# Reading a minibinder's interface with LiaR

The starting design is a helical minibinder of 91 residues, modelled with its second and third helices against LiaR, a transcriptional regulatory protein from Aurantimicrobium.

Target sequence: MSTPNPISSQDDTTRFGYEEASKLELLTRRQFQILRGIAQGKSNKTIAQELGIKTNTVGNHLLTIYRDLEISEDQNQRVVAALMFHKVLR

Starting binder: HNNMTLLEAFEKAKEEMRKGAKKAQAIYELIFVILSGRDEYIDNLPEGNKKKWYDVLYKLFELHYEVGDMSPEEGEEELEKIKEELLEVLQ

Predicted complex (target, then binder):
Amino acid sequence: MSTPNPISSQDDTTRFGYEEASKLELLTRRQFQILRGIAQGKSNKTIAQELGIKTNTVGNHLLTIYRDLEISEDQNQRVVAALMFHKVLR
Amino acid sequence: HNNMTLLEAFEKAKEEMRKGAKKAQAIYELIFVILSGRDEYIDNLPEGNKKKWYDVLYKLFELHYEVGDMSPEEGEEELEKIKEELLEVLQ
């Protein structure tokens, strides 16, 4: 197995989603719940209703989630966030 | 699959729960042990059991957020329930 340069912990731990799990640890419970809803294919409105918060609040949390997960603005961030969650949880 | 390593990880988390400090961190360290063995644990499982394995991980993430508000005894009880559920999935 390749031993990549240890410039970042990502190269040493990508086999089982260690980096994704480490990033998920940084999320608040509310952010984690929102991300799970995204991964389940729910709309912001549905997630907001289930969590008892406003749809705008879900949107604001998503911006922070995308930044904390280090998702490139060049990608569909919602889709990539769901895929990252699925590397750890289904 | 190495049930001894998994059981040791749960016992370690329960010991940290008894100490009462850094309970959330202890749960998260257990999550990492479980994730590090994912391919070994689930490669041969039926698809429904793979889903249940992930449901167990979700329960650990939720416990990690709640454990600070639990007594050590409550935390240990939840960990034991989750351990038993995981072992059933891996049978």

From the binder's second helix, F32 rests on target Y18 and A21, L35 lies against target F16 and V88, and Y28 and R38 hydrogen-bond to the target's backbone. From the third, Y54, L57, Y58 and F61 gather around target L89, Y65 lies across target T28, R29 and F32, and E62 and E66 form salt bridges with target R29.

Plausible as they may seem, all the structures and binding effects here are computed, and none is measured. Edits always refer to the binder, and each mutant is compared with the parent sequence, the best design up to that point.

## 1. S36A, H64M and E66D

What happens if S36A in the second helix joins H64M and E66D in the third? The mutant is predicted to impair binding. In the parent sequence, S36 touches target F16, E66 pairs with target R29, and H64 has no steady partner. The mutant cannot be placed reliably on the target, and the old contacts do not explain the decline.

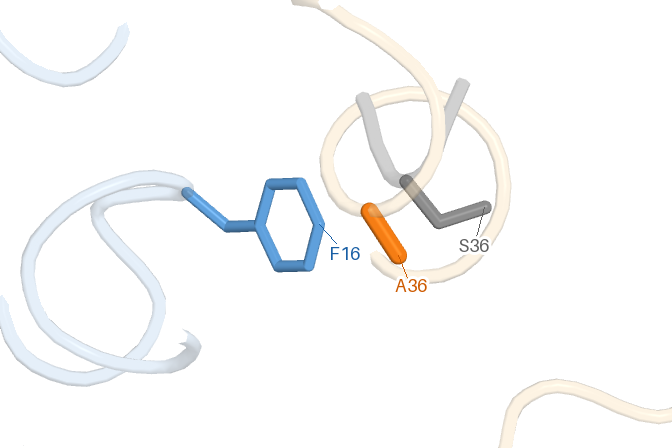
S36A beside target F16, with the old side chain in gray, the new one in orange and the target in blue. Only one of the repeated predictions is pictured each time, with dashes for its possible hydrogen bonds; the discussion ignores those that don't recur across predictions.

## 2. L35F, Y54F and Y58G

How does the binder take L35F, Y54F and Y58G together? Predicted affinity falls, and the pose becomes uncertain. L35 meets target F16 and V88, Y54 meets target L89 and R90, and Y58 covers target F32, R36 and L89 while hydrogen-bonding to that arginine. Glycine removes a whole ring and tends to weaken helices, so Y58G is a reasonable suspect, though an unproven one.

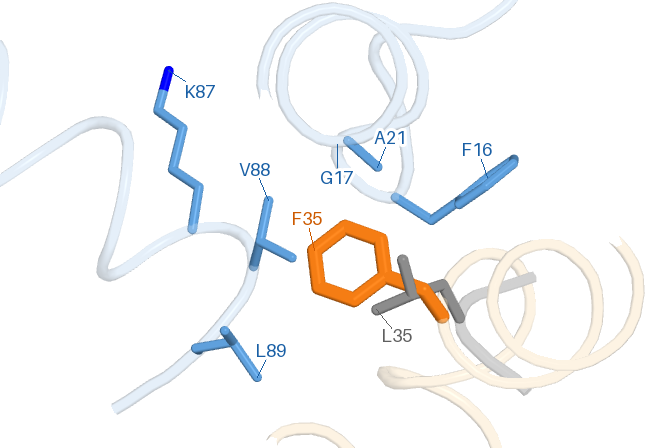
L35F laid onto the parent's pose, near target F16, A21 and V88.

## 3. R38I and L57F

Can isoleucine and phenylalanine stand in, as R38I and L57F? The pair is predicted to be deleterious, leaving no dependable binding arrangement. R38 hydrogen-bonds to the backbone of target F16 and K87, which an isoleucine side chain cannot do. L57 sits against target L89, where a ring might crowd. Either edit could be responsible.

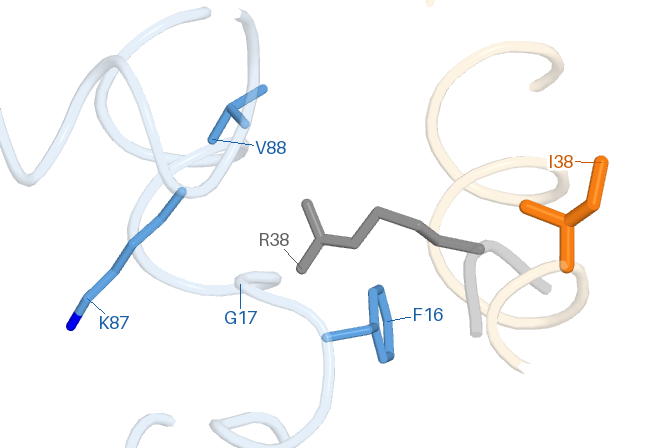
R38I overlaid on the parent's pose, beside target F16, K87 and V88.

## 4. L35V, Y58F and F61A

What about trimming side chains with L35V, Y58F and F61A? This is expected to reduce affinity, and no clear pose emerges. Valine has less reach toward target F16 and V88, phenylalanine lacks the hydroxyl of Y58, and alanine cannot cover target F32, V88 and L89 as F61 does. Lost hydrophobic packing is a plausible shared cause.

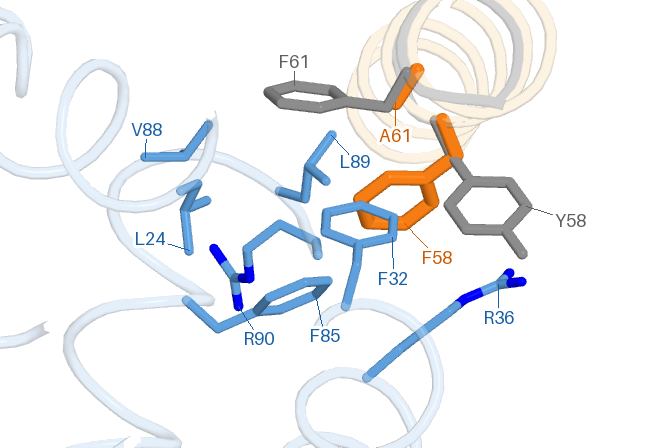
Y58F and F61A laid onto the parent's pose, with target F32, R36, V88 and L89.

## 5. Y28R and E66D

What follows from Y28R with E66D? Predicted affinity rises, and both edits enter the parent sequence. R28 still lies against target E25, although the tyrosine's hydrogen bonds to the backbone of target A21 and E25 are gone. The shorter D66 keeps the salt bridge to target R29.

Elsewhere, binder E47 gains a salt bridge to target R90, binder E62 loses its bridge to target R29, and binder Y65 moves its backbone hydrogen bond from target L27 to L24. A positive charge near target E25 may help, but neither edit can be credited alone.

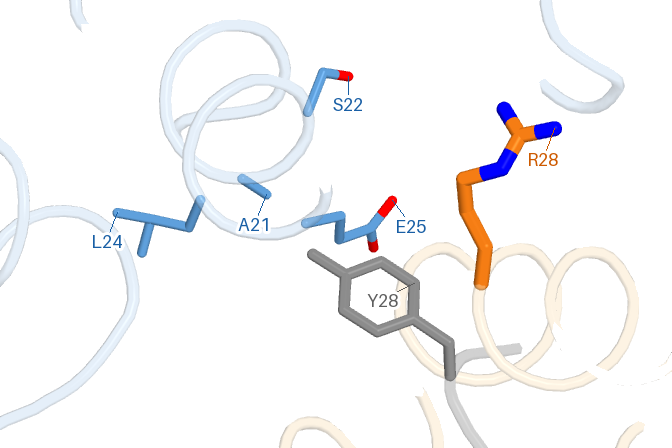
Y28R near target A21, S22, L24 and E25.

## 6. Y65H

Does it matter which ring occupies position 65, as in Y65H? This single edit is predicted to impair binding. Y65 lies against target R29 and F32 and hydrogen-bonds to the backbone of target L24, whereas the mutant has no trustworthy pose. Histidine is smaller and more polar, so it probably suits the phenylalanine and the arginine's hydrocarbon stem less well.

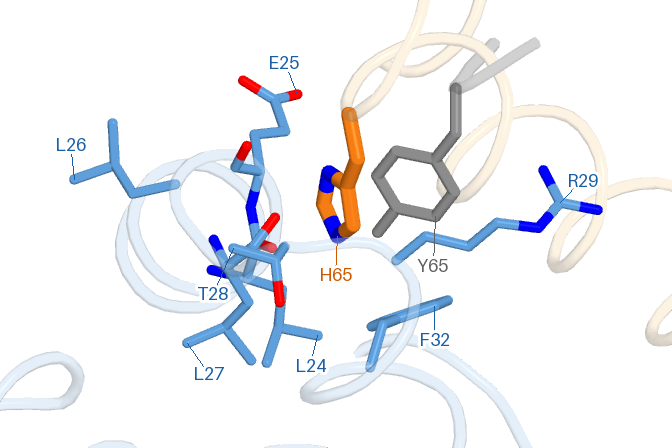
Y65H with target L24, L27, R29 and F32.

## 7. F32E, Y58F and Y65R

Suppose two rings give way to charges, in F32E and Y65R, alongside Y58F? Predicted affinity falls sharply, and the binder's placement is unresolved. Glutamate replaces the ring resting on target Y18 and A21, and the new arginine would sit by target R29, a like charge. Both look more disruptive than removing the hydroxyl from Y58, though the effects are not separated.

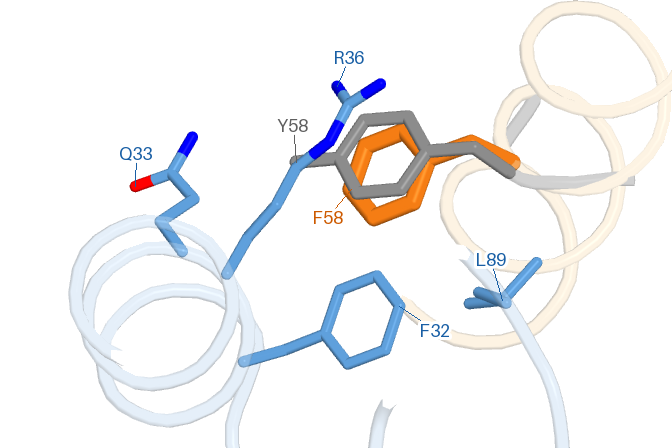
Y58F superimposed on the parent's pose, near target F32, R36 and L89.

## 8. E29Y and F32M

How do E29Y and F32M fare in the second helix? They are predicted to be neutral, and the parent sequence stays. Binder position 29 has no steady contact before or after. M32 holds on to target Y18 but loses A21, while binder E62 regains its bridge to target R29. A flexible hydrophobic side chain seems able to do much of the ring's job here.

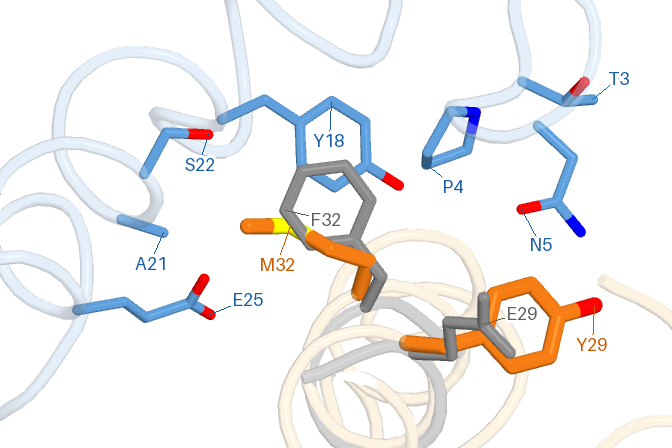
F32M and E29Y with target Y18, A21, S22 and E25.

## 9. R28Q, I31Y and F61S

What would R28Q, I31Y and F61S do? They are expected to reduce affinity greatly, and no convincing complex forms in the model. Glutamine removes the positive charge near target E25, and tyrosine adds bulk where I31 only grazes that residue. F61 spans target L24, E25, F32, V88 and L89, so a small polar serine may well leave a hollow in the middle of the interface.

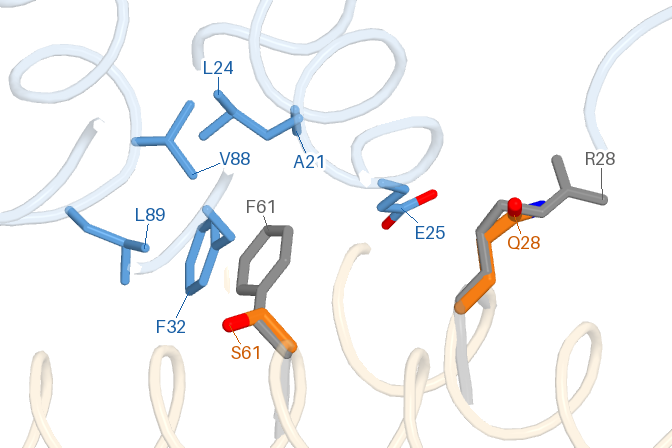
F61S and R28Q laid onto the parent's pose, with target E25, F32, V88 and L89.

## 10. R28K, D55Q and L57Q

And R28K combined with D55Q and L57Q? The mutant is predicted to be deleterious, with its pose in doubt. Lysine keeps the charge beside target E25, and D55 has no steady contact in this parent. L57Q puts a polar amide against target L89, which is the most evident mismatch, although it is not tested alone.

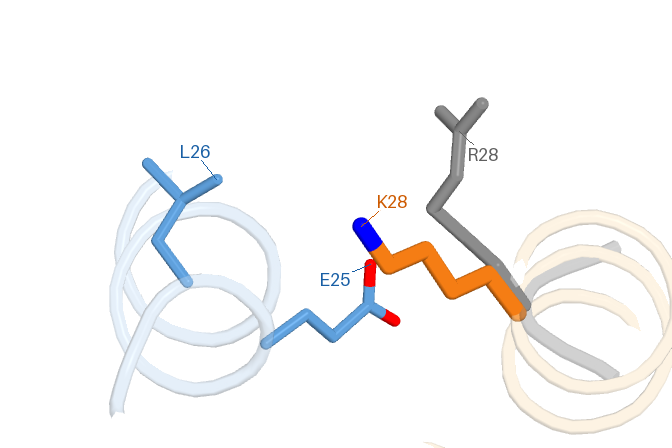
R28K beside target E25 and L26.

## 11. Y65M

What does methionine make of position 65, in Y65M? The edit is predicted to improve binding and is carried forward. M65 gives up the hydrogen bond to target L24, keeps contact with target R29 and F32, and adds L27. Binder F61 now reaches target A21, and binder E62 lies against target R29 and pairs with it again.

As the only edit, Y65M earns the credit. Set beside Y65H, it suggests that a pliable nonpolar side chain matters more here than a ring or a hydrogen bond.

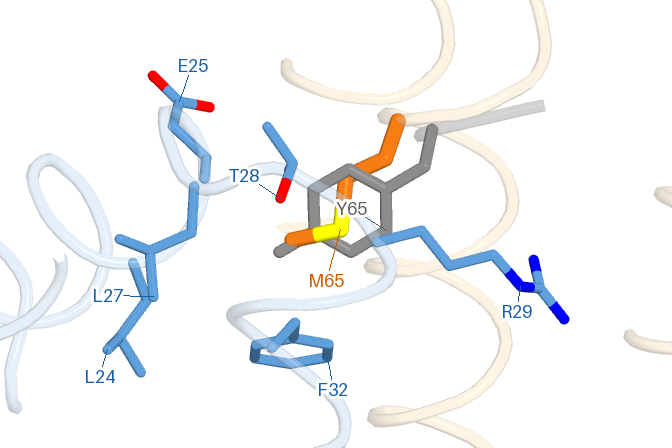
Y65M among target L24, L27, R29 and F32.

## 12. D55L, H64M and E84K

How does the new parent respond to D55L, H64M and E84K? Predicted affinity falls steeply, and the docking is unreliable. D55 now forms a salt bridge with target R36, which leucine cannot keep. H64 rests on target E25, and E84, in the fourth helix, has no steady partner. The lost charge pair is a possible cause, but only one of several.

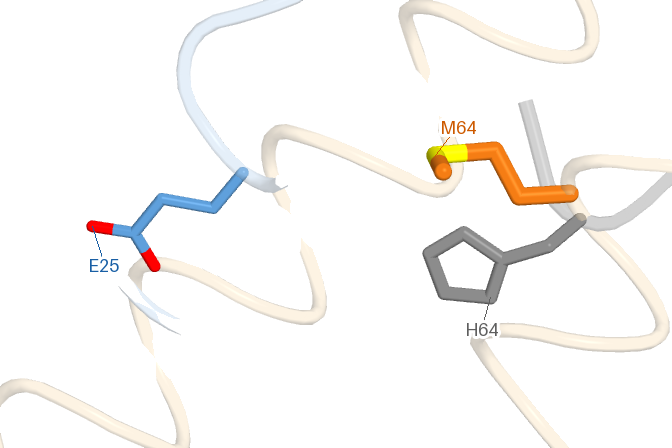
H64M beside target E25.

## 13. F32Y, E40K and D66E

What if F32Y and E40K accompany D66E, a return to the starting glutamate? The combination is predicted to be strongly deleterious and yields no settled pose. Tyrosine adds a hydroxyl to a ring fitted against target Y18, A21 and E25. D66E lengthens the partner of target R29, and E40K reverses a charge with no steady contact. These contacts do not readily explain so large a drop.

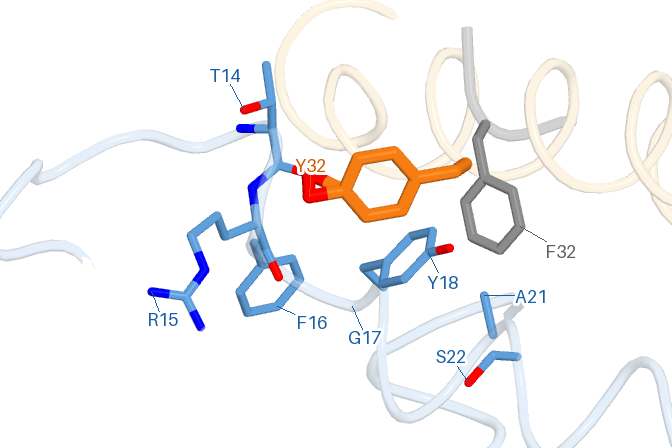
F32Y near target F16, Y18, A21 and S22.

## 14. R28E, L35K and M65F

Where do R28E, L35K and M65F lead? They are predicted to impair binding severely, and the model cannot seat the binder with confidence. R28 now hydrogen-bonds to target Y18 and pairs with target E25, which glutamate would tend to repel. Lysine brings a charge to the contact with target V88, and phenylalanine puts a rigid ring back against target R29 and F32. Each could contribute.

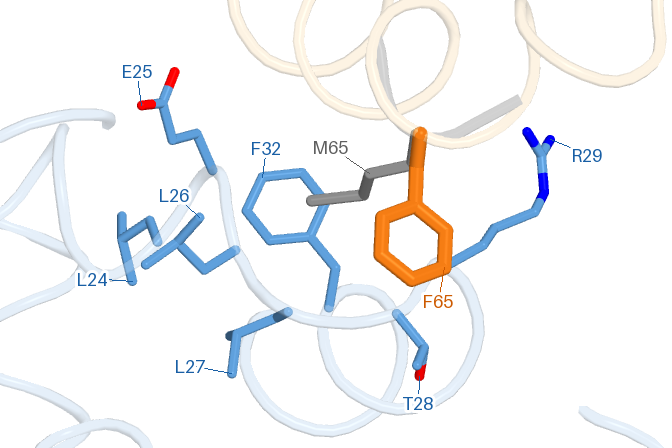
M65F overlaid on the parent's pose, with target L27, R29 and F32.

## 15. S36K, E47F and L57F

Is there room for the larger side chains of S36K, E47F and L57F? A large fall in affinity is predicted, with no credible pose. S36 only brushes target T14 and F16, E47 only brushes target R90, and L57 lies against target L89. Crowding is a possible reason. L57F also appears in the third mutant, which adds suspicion without isolating it.

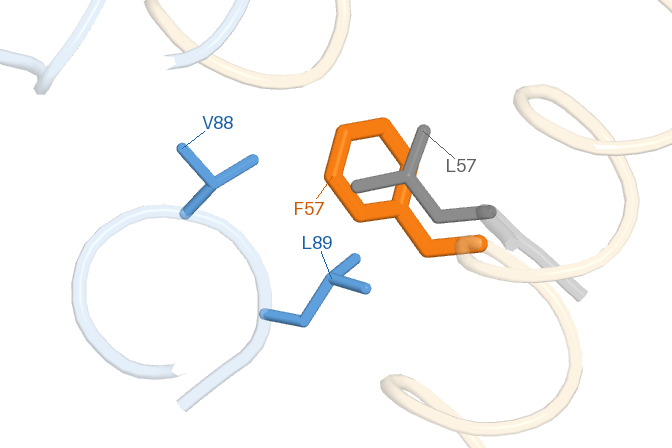
L57F next to target V88 and L89.

## 16. E77K

What does a lone charge reversal in the fourth helix, E77K, do? It is predicted to be neutral and is not kept. Neither glutamate nor lysine makes steady contact with the target, which fits the lack of an effect.

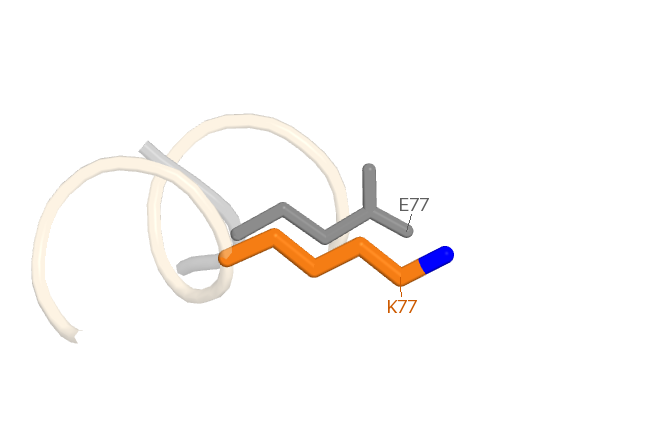
E77K, with no target residue near enough to draw.

## 17. S36A, W53F and V67A

What comes of the smaller side chains in S36A, W53F and V67A? Predicted affinity rises substantially, and all three join the parent sequence. A36 gives up the serine's faint contact with target T14 and F16, and positions 53 and 67, in the third helix, have no steady target contact either way.

The contacts therefore do not explain the gain. Alanine favors helices, so the binder's own fold may benefit, but that is an inference.

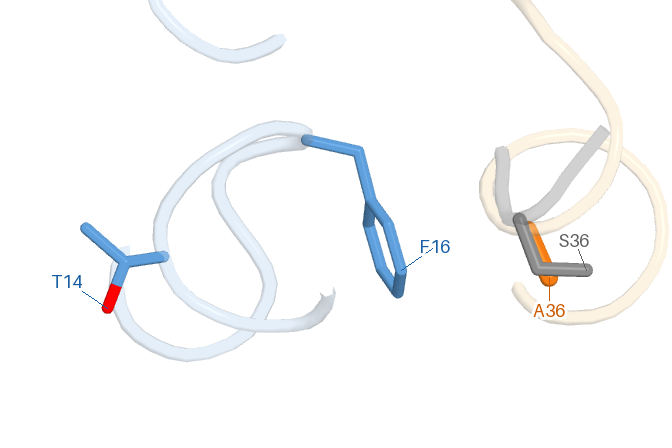
S36A near target T14 and F16.

## 18. T5E, I42V and H64M

How about T5E in the first helix, I42V in the second and H64M in the third? The mutant is expected to enhance affinity and becomes the parent sequence. Positions 5 and 42 have no steady contacts. M64 still rests on target E25, without the histidine's hydrogen bond to its backbone. Binder E62 gains a hydrogen bond to target Q33, while binder Y54 loses target V88 and binder F61 loses target L24.

No single edit clearly accounts for the gain. H64M also appears in two mutants predicted to bind less well, so a combination's result says little about each member.

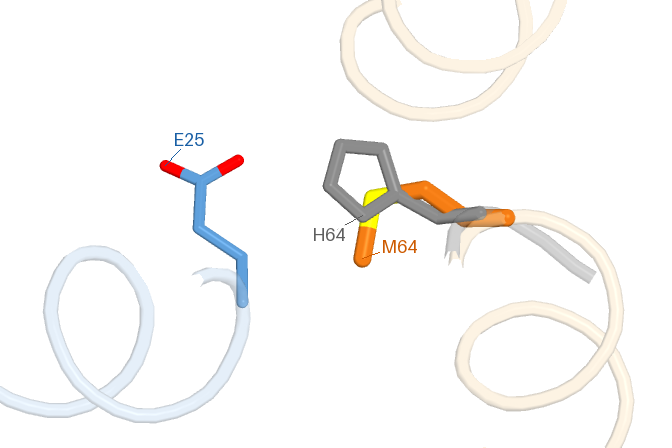
H64M alongside target E25.

## What the predictions favor

The best design overall is that last mutant, carrying T5E, Y28R, S36A, I42V, W53F, H64M, Y65M, E66D and V67A. Its interface is modelled with confidence, and its predicted binding is far better than at the start.

Final binder: HNNMELLEAFEKAKEEMRKGAKKAQAIRELIFVILAGRDEYVDNLPEGNKKKFYDVLYKLFELMMDAGDMSPEEGEEELEKIKEELLEVLQ

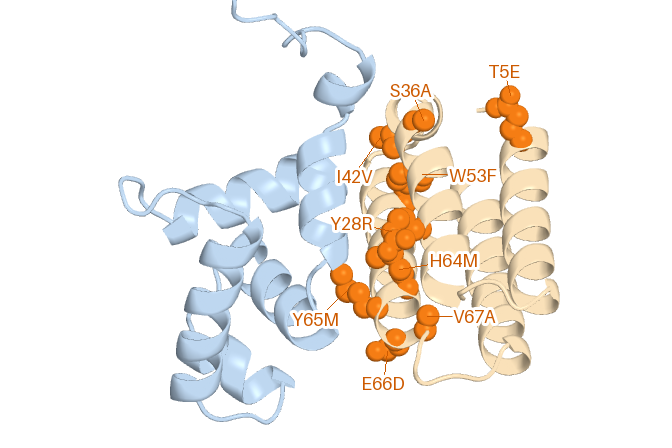
The final complex, with the target in pale blue, the binder in pale orange and side chains that differ from the start as orange spheres.

The predictions favor a hydrophobic center, with binder Y54, L57, Y58 and F61 covering the patch around target F32, F85, V88 and L89. Beside it, binder L35 meets target F16 and V88, and binder position 32 takes phenylalanine, or perhaps methionine, against target Y18. The clearest single preference is at binder position 65, where methionine beats tyrosine and tyrosine beats histidine.

Around that center, the favored design matches charges: binder R28 with target E25, binder D55 with target R36, and binder E62 and D66 with target R29. Binder R38 ties into the backbone of target F16, K87 and V88, M64 rests on target E25, and position 36 stays small.

The predictions argue against hollowing out binder positions 58 and 61, putting polar or charged groups at 32, 35, 57 or 65, adding a ring at 57, and placing like charges opposite target E25 or R29. Most of these cautions come from combined edits, so they are less certain than the preference at 65.